Target, the H/ACA RNA-protein complex protein Gar1 from Sulfolobaceae: MTPIKIIRFGNFQKIVLKDKWLLKIENNINYVKQDPIGKIVLDEKRNRLGKVLDIIGNINNPYALVMPFPNVKPSKEVYLEIPEHRGKRK

Starting design, a minibinder of 94 residues: SERERRFRRNAENVLLLLEFIRRRFPGARFLYETDIRAIRAVLTNPDFDEGSIVVSIEHRGQEYALLLDLDQGMLYVEHLEGGVVRIEIVDLRQ

Computed backbone of the complex, before any changes:
Amino acid sequence: MTPIKIIRFGNFQKIVLKDKWLLKIENNINYVKQDPIGKIVLDEKRNRLGKVLDIIGNINNPYALVMPFPNVKPSKEVYLEIPEHRGKRK
Amino acid sequence: SERERRFRRNAENVLLLLEFIRRRFPGARFLYETDIRAIRAVLTNPDFDEGSIVVSIEHRGQEYALLLDLDQGMLYVEHLEGGVVRIEIVDLRQ
Repeated sequence: MTPIKIIRFGNFQKIVLKDKWLLKIENNINYVKQDPIGKIVLDEKRNRLGKVLDIIGNINNPYALVMPFPNVKPSKEVYLEIPEHRGKRK
Repeated sequence: SERERRFRRNAENVLLLLEFIRRRFPGARFLYETDIRAIRAVLTNPDFDEGSIVVSIEHRGQEYALLLDLDQGMLYVEHLEGGVVRIEIVDLRQ
């Protein structure tokens, strides 16, 4: 079983490119952003909202572009699901 | 003052954005009135305090999302091409 970490990712700002969500995201996610692209985002109740397509902007003012799953409404607060790799014996 | 310098910088960078749109996307239209109001606010309100603006345009049937970092004059031009996000990064101040 892979443990999963959930962190606060950012806030919904607006819809762009017809149906993509633009989020203003936390500027302290460098350790997470090594691989935020392709990760799942959640609402505060842990419902799955969509996937991160890209990260935009500079480190002090970052944004994320999210592809929502079908029929999902934007959530004001958005969280990032991080699968953690655990194999420390190696 | 620092307030006046920030206002002038932000206004200058928005004017550069508008010139870039006119040159690169001739005949483009803004998709949302709120984006036009944001541009106007940067140009007219010395107390505008957002670090960036995002405007959506349509040009020849293609939508672009333009994120402008007001401090640095860096522009991120995004669009979909075959379902894939393409990003061009433009230093408006060169």

The site on Gar1 is a set of strands and their adjoining loops. Target residues V16, L17, L22, I56, Y63 and L65 provide a largely hydrophobic surface, accompanied by the charged K14, K18, D19, K20 and D54 and the polar N58 and N61. The binder meets it with four strands, while D35 on its second helix forms a salt bridge with target K14.

All structures and outcomes here are computed, not measured, and real binding may differ. Each variant is built on the template, meaning the best design so far, and compared with it.

Given S52T and S56F together, the model expects greatly diminished binding. Both positions lie on the binder's first strand, where S52 hydrogen-bonds to target Y63 and rests against it, and S56 only grazes target V16. The variant cannot be placed reliably on the target. Added bulk may be the trouble, but the two mutations cannot be judged separately, and neither is kept.

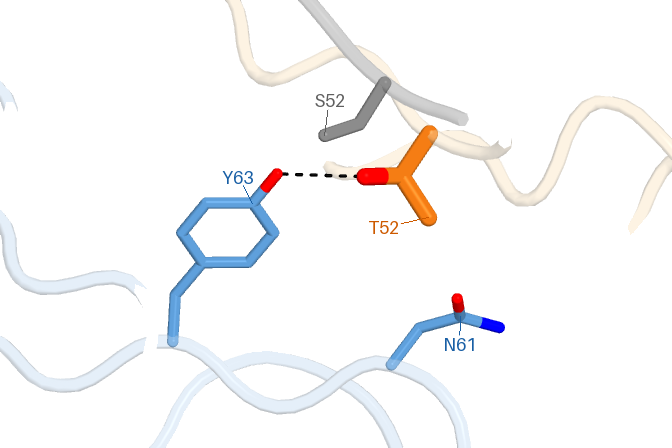
Binder mutation S52T beside target N61 and Y63, with the old side chain in gray, the new one in orange and target residues in blue. Only one of the repeated predictions is pictured each time, with dashes for its possible hydrogen bonds; a bond that most other predictions lack is treated as absent in the text.

Under E78Y, predicted binding to the target is far worse. Binder E78, on the third strand, lies against target I56. With tyrosine there, the model finds no dependable arrangement of the complex, perhaps because the rigid ring does not fit where a flexible glutamate does. The template stays as it is.

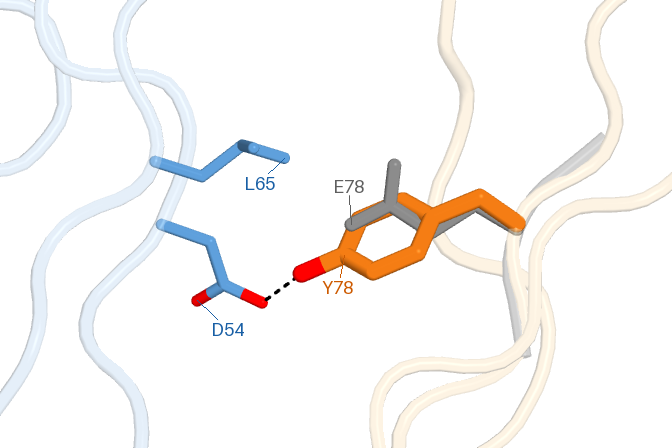
E78Y with target D54 and L65, the old binder laid onto the new pose.

E63G makes modelled binding much weaker. From the second strand, binder E63 hydrogen-bonds to the backbone of target L17 and K18 and leans on L17. Glycine has no side chain to hold this loop and also tends to destabilize strands. Either could explain why the binder's placement becomes uncertain. The mutation is dropped.

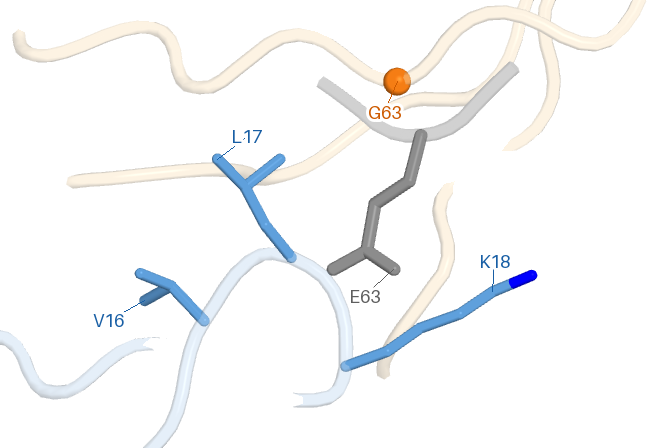
E63G with target V16, L17 and K18.

Binding to the target under L80F is predicted to be roughly preserved. Binder L80, on the third strand, touches target L17 and K20. Phenylalanine stays against K20 but exchanges L17 for target M67. One hydrophobic contact seems to stand in for another, and the template keeps its leucine.

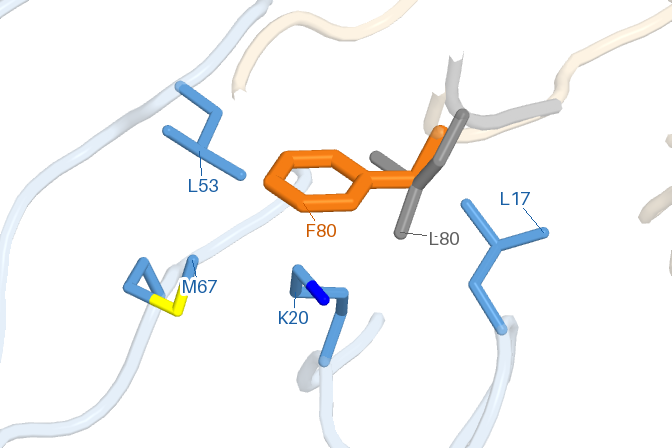
L80F with target L17, K20, L53 and M67.

Given V54M and E63Y, the model expects essentially unaltered binding, although in a different pose. In the template, first-strand V54 makes a backbone hydrogen bond to target K14 and sits against K14 and L22. The methionine instead skims target L53 and D54. The new tyrosine lies among target Y31, I55, I56, I59 and P62, with a main-chain hydrogen bond to G57. Since the binder has moved, this says little about either mutation in the original pose, and neither is carried forward.

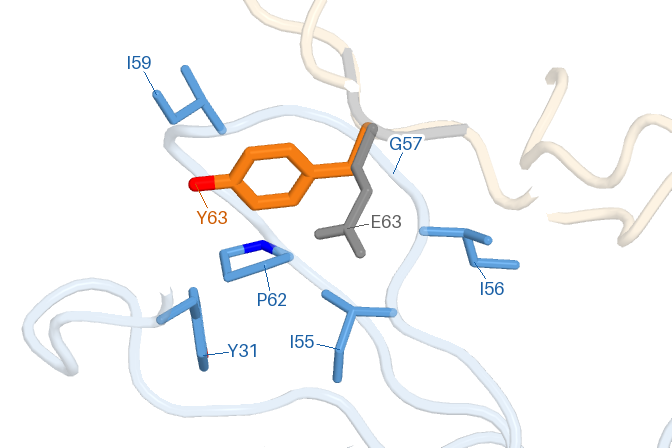
E63Y with target Y31, I55, I56, G57, I59 and P62, the old binder laid onto the new pose.

Under Q72T and L80E, computed binding is better. Binder loop position 72 hardly reaches target N58 as either glutamine or threonine. At position 80, leucine's contacts with target L17 and K20 give way to a salt bridge with K20, though the glutamate also comes near the like charge of target D19. Elsewhere, binder V85 picks up target L17, and binder S52 loses its hydrogen bond to target Y63. The salt bridge is a plausible contributor, but no variant isolates it. Both mutations enter the template.

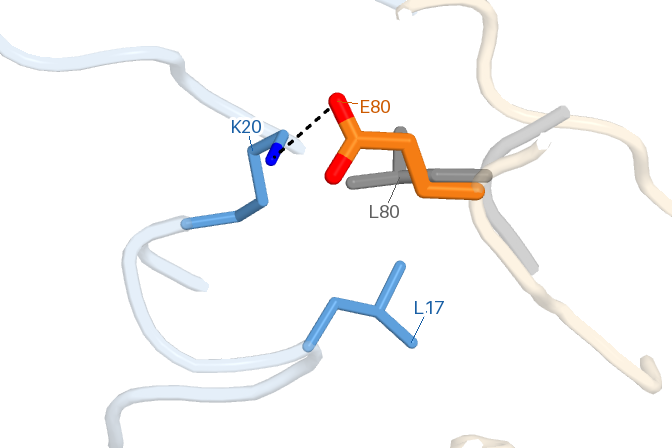
L80E with target L17 and K20.

V54Y makes predicted binding far weaker. Valine suits a strand, and here it fits against target K14 and L22 alongside a backbone hydrogen bond to K14. The tyrosine variant has no trustworthy pose. A large ring may hold the chains too far apart for that bond to form, and the template retains V54.

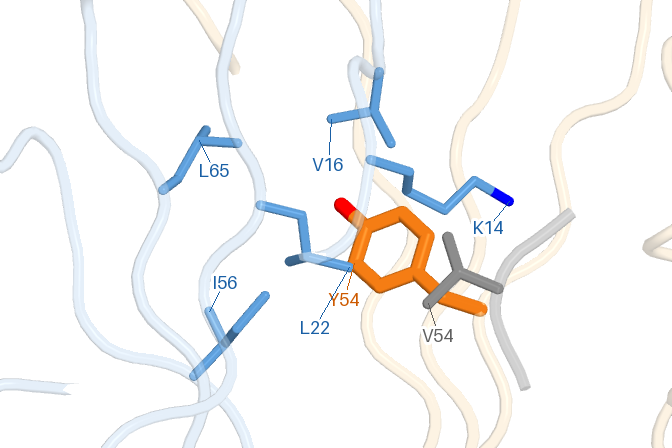
V54Y with target K14, V16, L22, I56 and L65.

Binding to the target under Y76W is greatly improved in the model. In the current template, third-strand Y76 rests on target G57, whereas tryptophan covers both I56 and G57. Glycine leaves the target backbone exposed, and the broader indole probably lies over it while reaching the neighbouring isoleucine. Binder D69 also settles against target N58, while binder G51 loses a backbone hydrogen bond to target N61. Y76W joins the template.

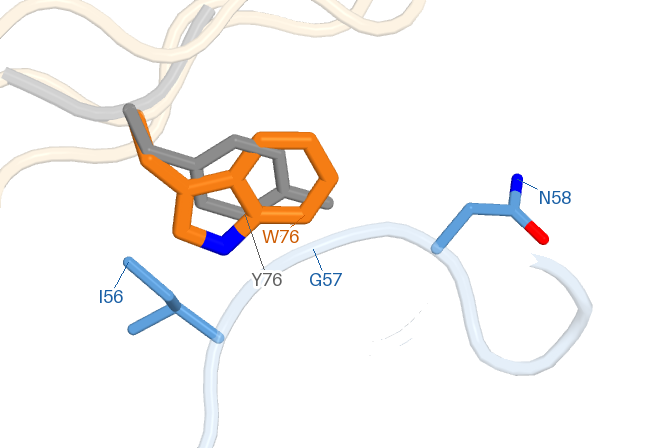
Y76W with target I56, G57 and N58.

Given S52Y, the model expects sharply diminished binding. Binder S52 now hydrogen-bonds to target N61 and sits against target Y63. Tyrosine also carries a hydroxyl, but on a much larger side chain, and the complex no longer takes a well-defined form. The likely reading is that space here is limited. Serine stays.

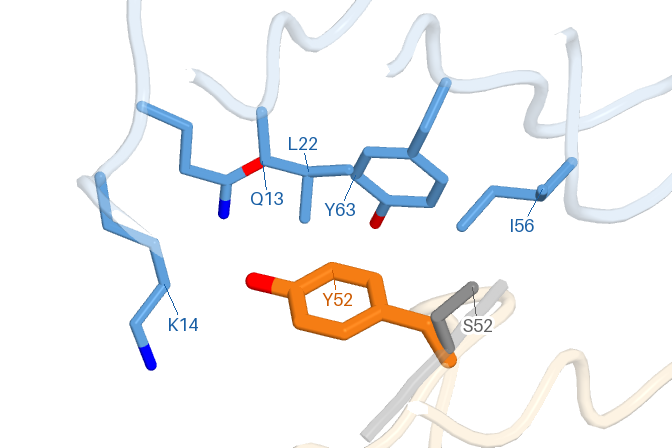
S52Y with target Q13, K14, L22, I56 and Y63, the old binder laid onto the new pose.

Under E78L, predicted binding is better. In this template, binder E78 makes only glancing contact with target L17, I56 and L65, while leucine nestles against I56 and L65. Replacing a charge beside this hydrophobic patch with a medium-sized aliphatic group plausibly improves the fit and lowers the cost of shedding water. The tyrosine result, on an earlier template, suggests that shape matters too. E78L is carried forward.

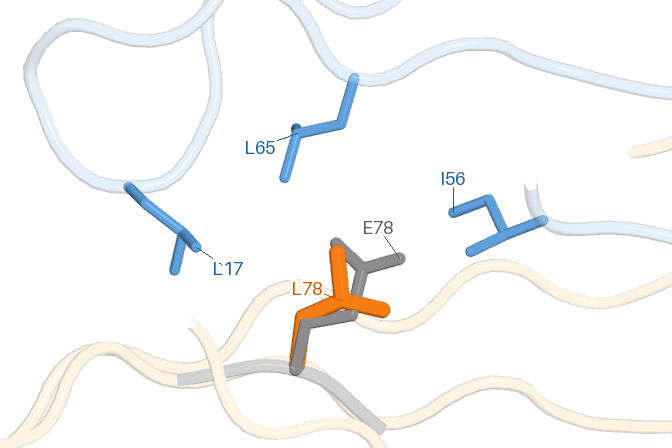
E78L with target L17, I56 and L65.

S56D with I87V makes little difference to modelled binding. At binder position 56, a faint contact with target V16 is replaced by a salt bridge to target K14. On the fourth strand, I87 lies against target D54, while the shorter valine only brushes D54 and I56. A gain may offset a loss, or both may be unimportant. The template takes neither mutation.

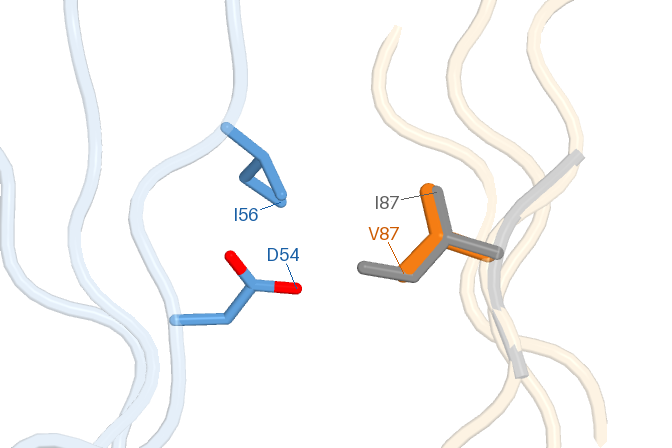
I87V with target D54 and I56.

Binding to the target under S52V is expected to hold about steady. Valine cannot make serine's side-chain hydrogen bond to target N61, but it touches both N61 and Y63. Binder L67 gains contact with target L22, and binder D69 loses contact with target N58. The hydrogen bond appears replaceable by compact nonpolar packing, and the template is unchanged.

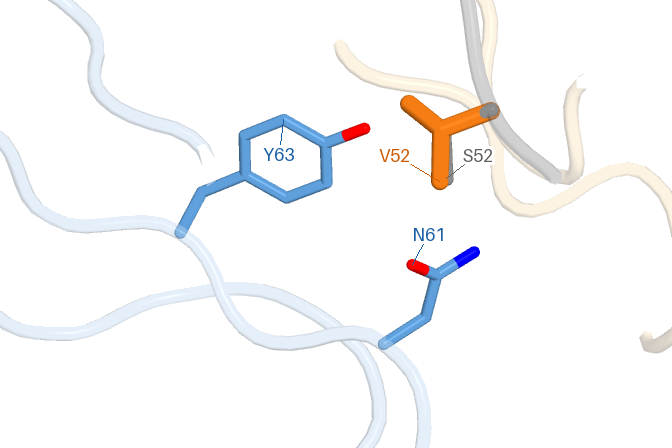
S52V with target N61 and Y63.

Given A65W, the model expects much diminished binding. Binder A65, on the second strand, sits against target V16 and L17. Tryptophan keeps these and adds target L22 and I56, but the first strand pays for it: S52 loses its hydrogen bond to target N61, and V54 loses both its backbone bond and its packing with target K14. The indole seems to act as a wedge, gaining local contact while prying the neighbouring strand away. Alanine is retained.

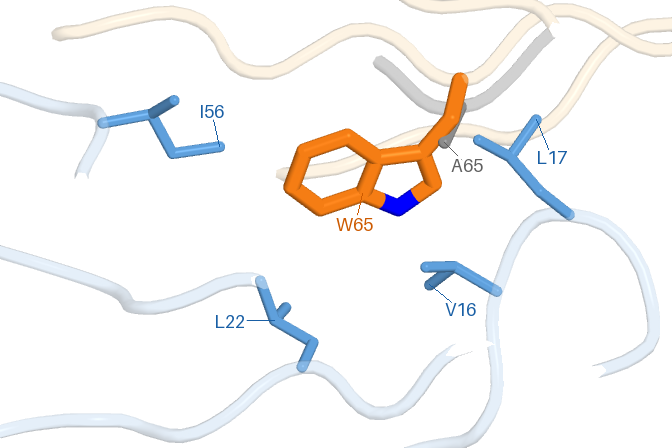
A65W with target V16, L17, L22 and I56.

Under G51P, computed binding is largely unaffected. The glycine, in a binder loop, scarcely meets target N61. Proline's ring makes fuller contact with it, and binder D69 gains a hydrogen bond to target N58. The contacts do not explain why these additions bring no clear benefit, and the mutation is not kept.

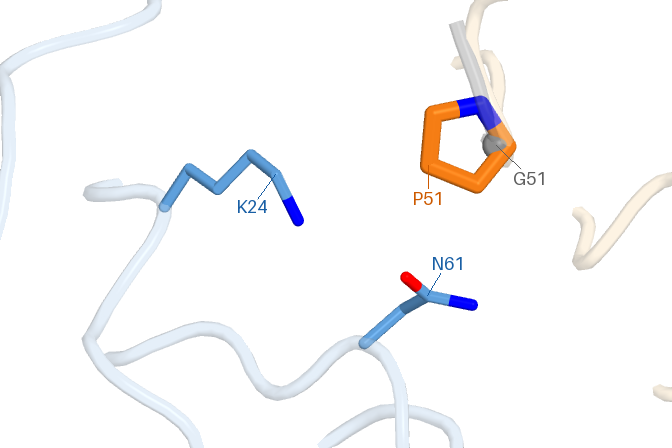
G51P with target K24 and N61.

S52I with E63Y makes predicted binding much weaker. Isoleucine stays against target Y63 but lacks the hydrogen bond to target N61. The binder's new tyrosine touches target K18, giving up glutamate's packing and hydrogen bond with target L17. Binder V54 loses target L22, binder L67 shifts from target Y63 to L22, and binder D69 trades packing for a hydrogen bond with target N58. The disturbance is widespread and cannot be assigned to either mutation alone. Both are dropped.

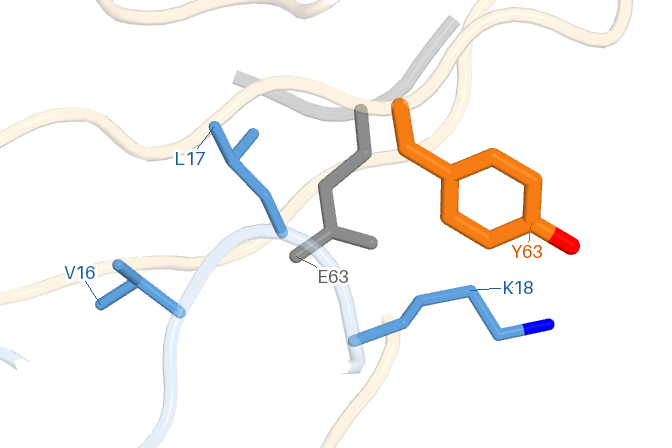
E63Y with target V16, L17 and K18.

Binding to the target under E63M and H79Y is about preserved in the model. Methionine gives up the hydrogen bond to the backbone of target L17 but lies along L17 and K18. Third-strand position 79 is marginal to target L17 with either side chain, and binder I87 gains contact with target I56. A long, flexible side chain may be enough at position 63, though H79Y could be compensating. The template remains the same.

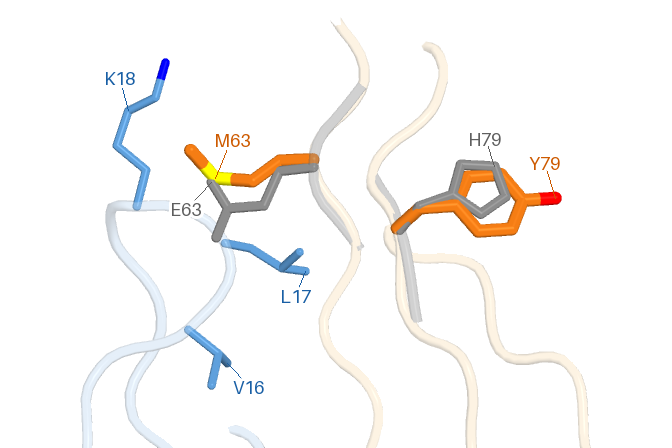
E63M and H79Y with target V16, L17 and K18.

Given L67M, the model expects binding that is about unaltered. From the second strand, leucine and methionine both contact target I56 and Y63, although binder D69 slips away from target N58 in the variant. The two similarly sized hydrophobic side chains seem interchangeable here, and leucine stays.

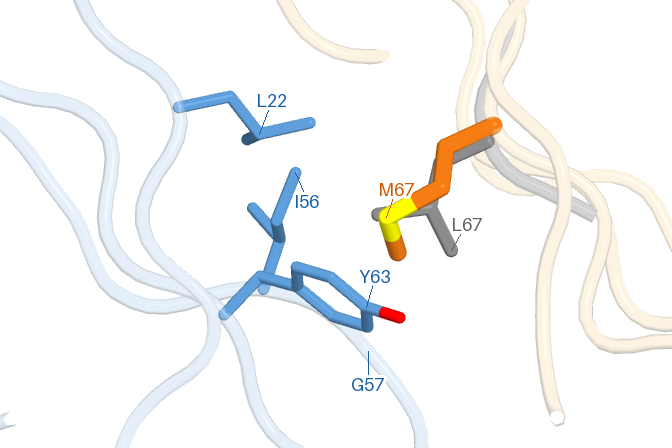
L67M with target L22, I56, G57 and Y63.

The best design of the series carries Q72T, Y76W, E78L and L80E. It is predicted to bind far better than the start, and its interface is modelled with confidence.

Its sequence: SERERRFRRNAENVLLLLEFIRRRFPGARFLYETDIRAIRAVLTNPDFDEGSIVVSIEHRGQEYALLLDLDTGMLWVLHEEGGVVRIEIVDLRQ

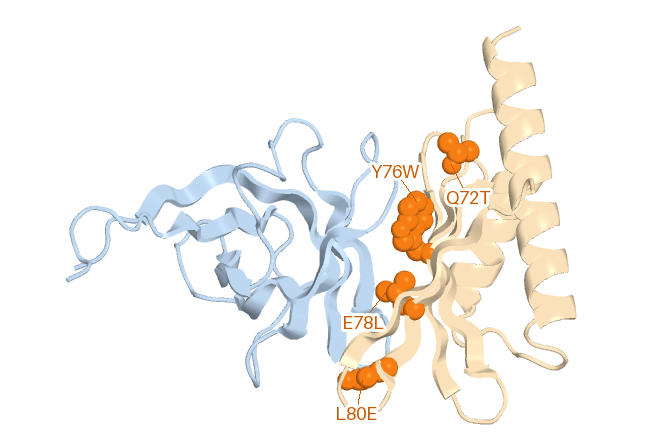
The whole final complex, with the target in pale blue, the binder in pale orange and the side chains that differ from the start as orange spheres.

Against Gar1, the predictions favor a binder whose third strand matches the chemistry beneath it. That means tryptophan at 76 over target I56, G57 and N58, and leucine at 78 against target I56 and L65. Glutamate at 80 pairs with target K20, although its predicted benefit is seen only together with Q72T.

On the first two strands, they favor compact side chains where the fit appears close: serine or valine at 52, valine at 54 with its backbone bond to target K14, and alanine at 65. Binder position 63 suits glutamate, or possibly methionine, against the target's L17 loop, and position 67 accepts leucine or methionine. Binder D35, V85 and I87 complete the interface, though none is varied alone.

The predictions disfavor tyrosine at binder positions 52, 54 and 78, tryptophan at 65 and glycine at 63, as well as the pairs S52T with S56F and S52I with E63Y. Extra contact does not by itself improve predicted binding, and bulk that displaces the first strand appears especially costly.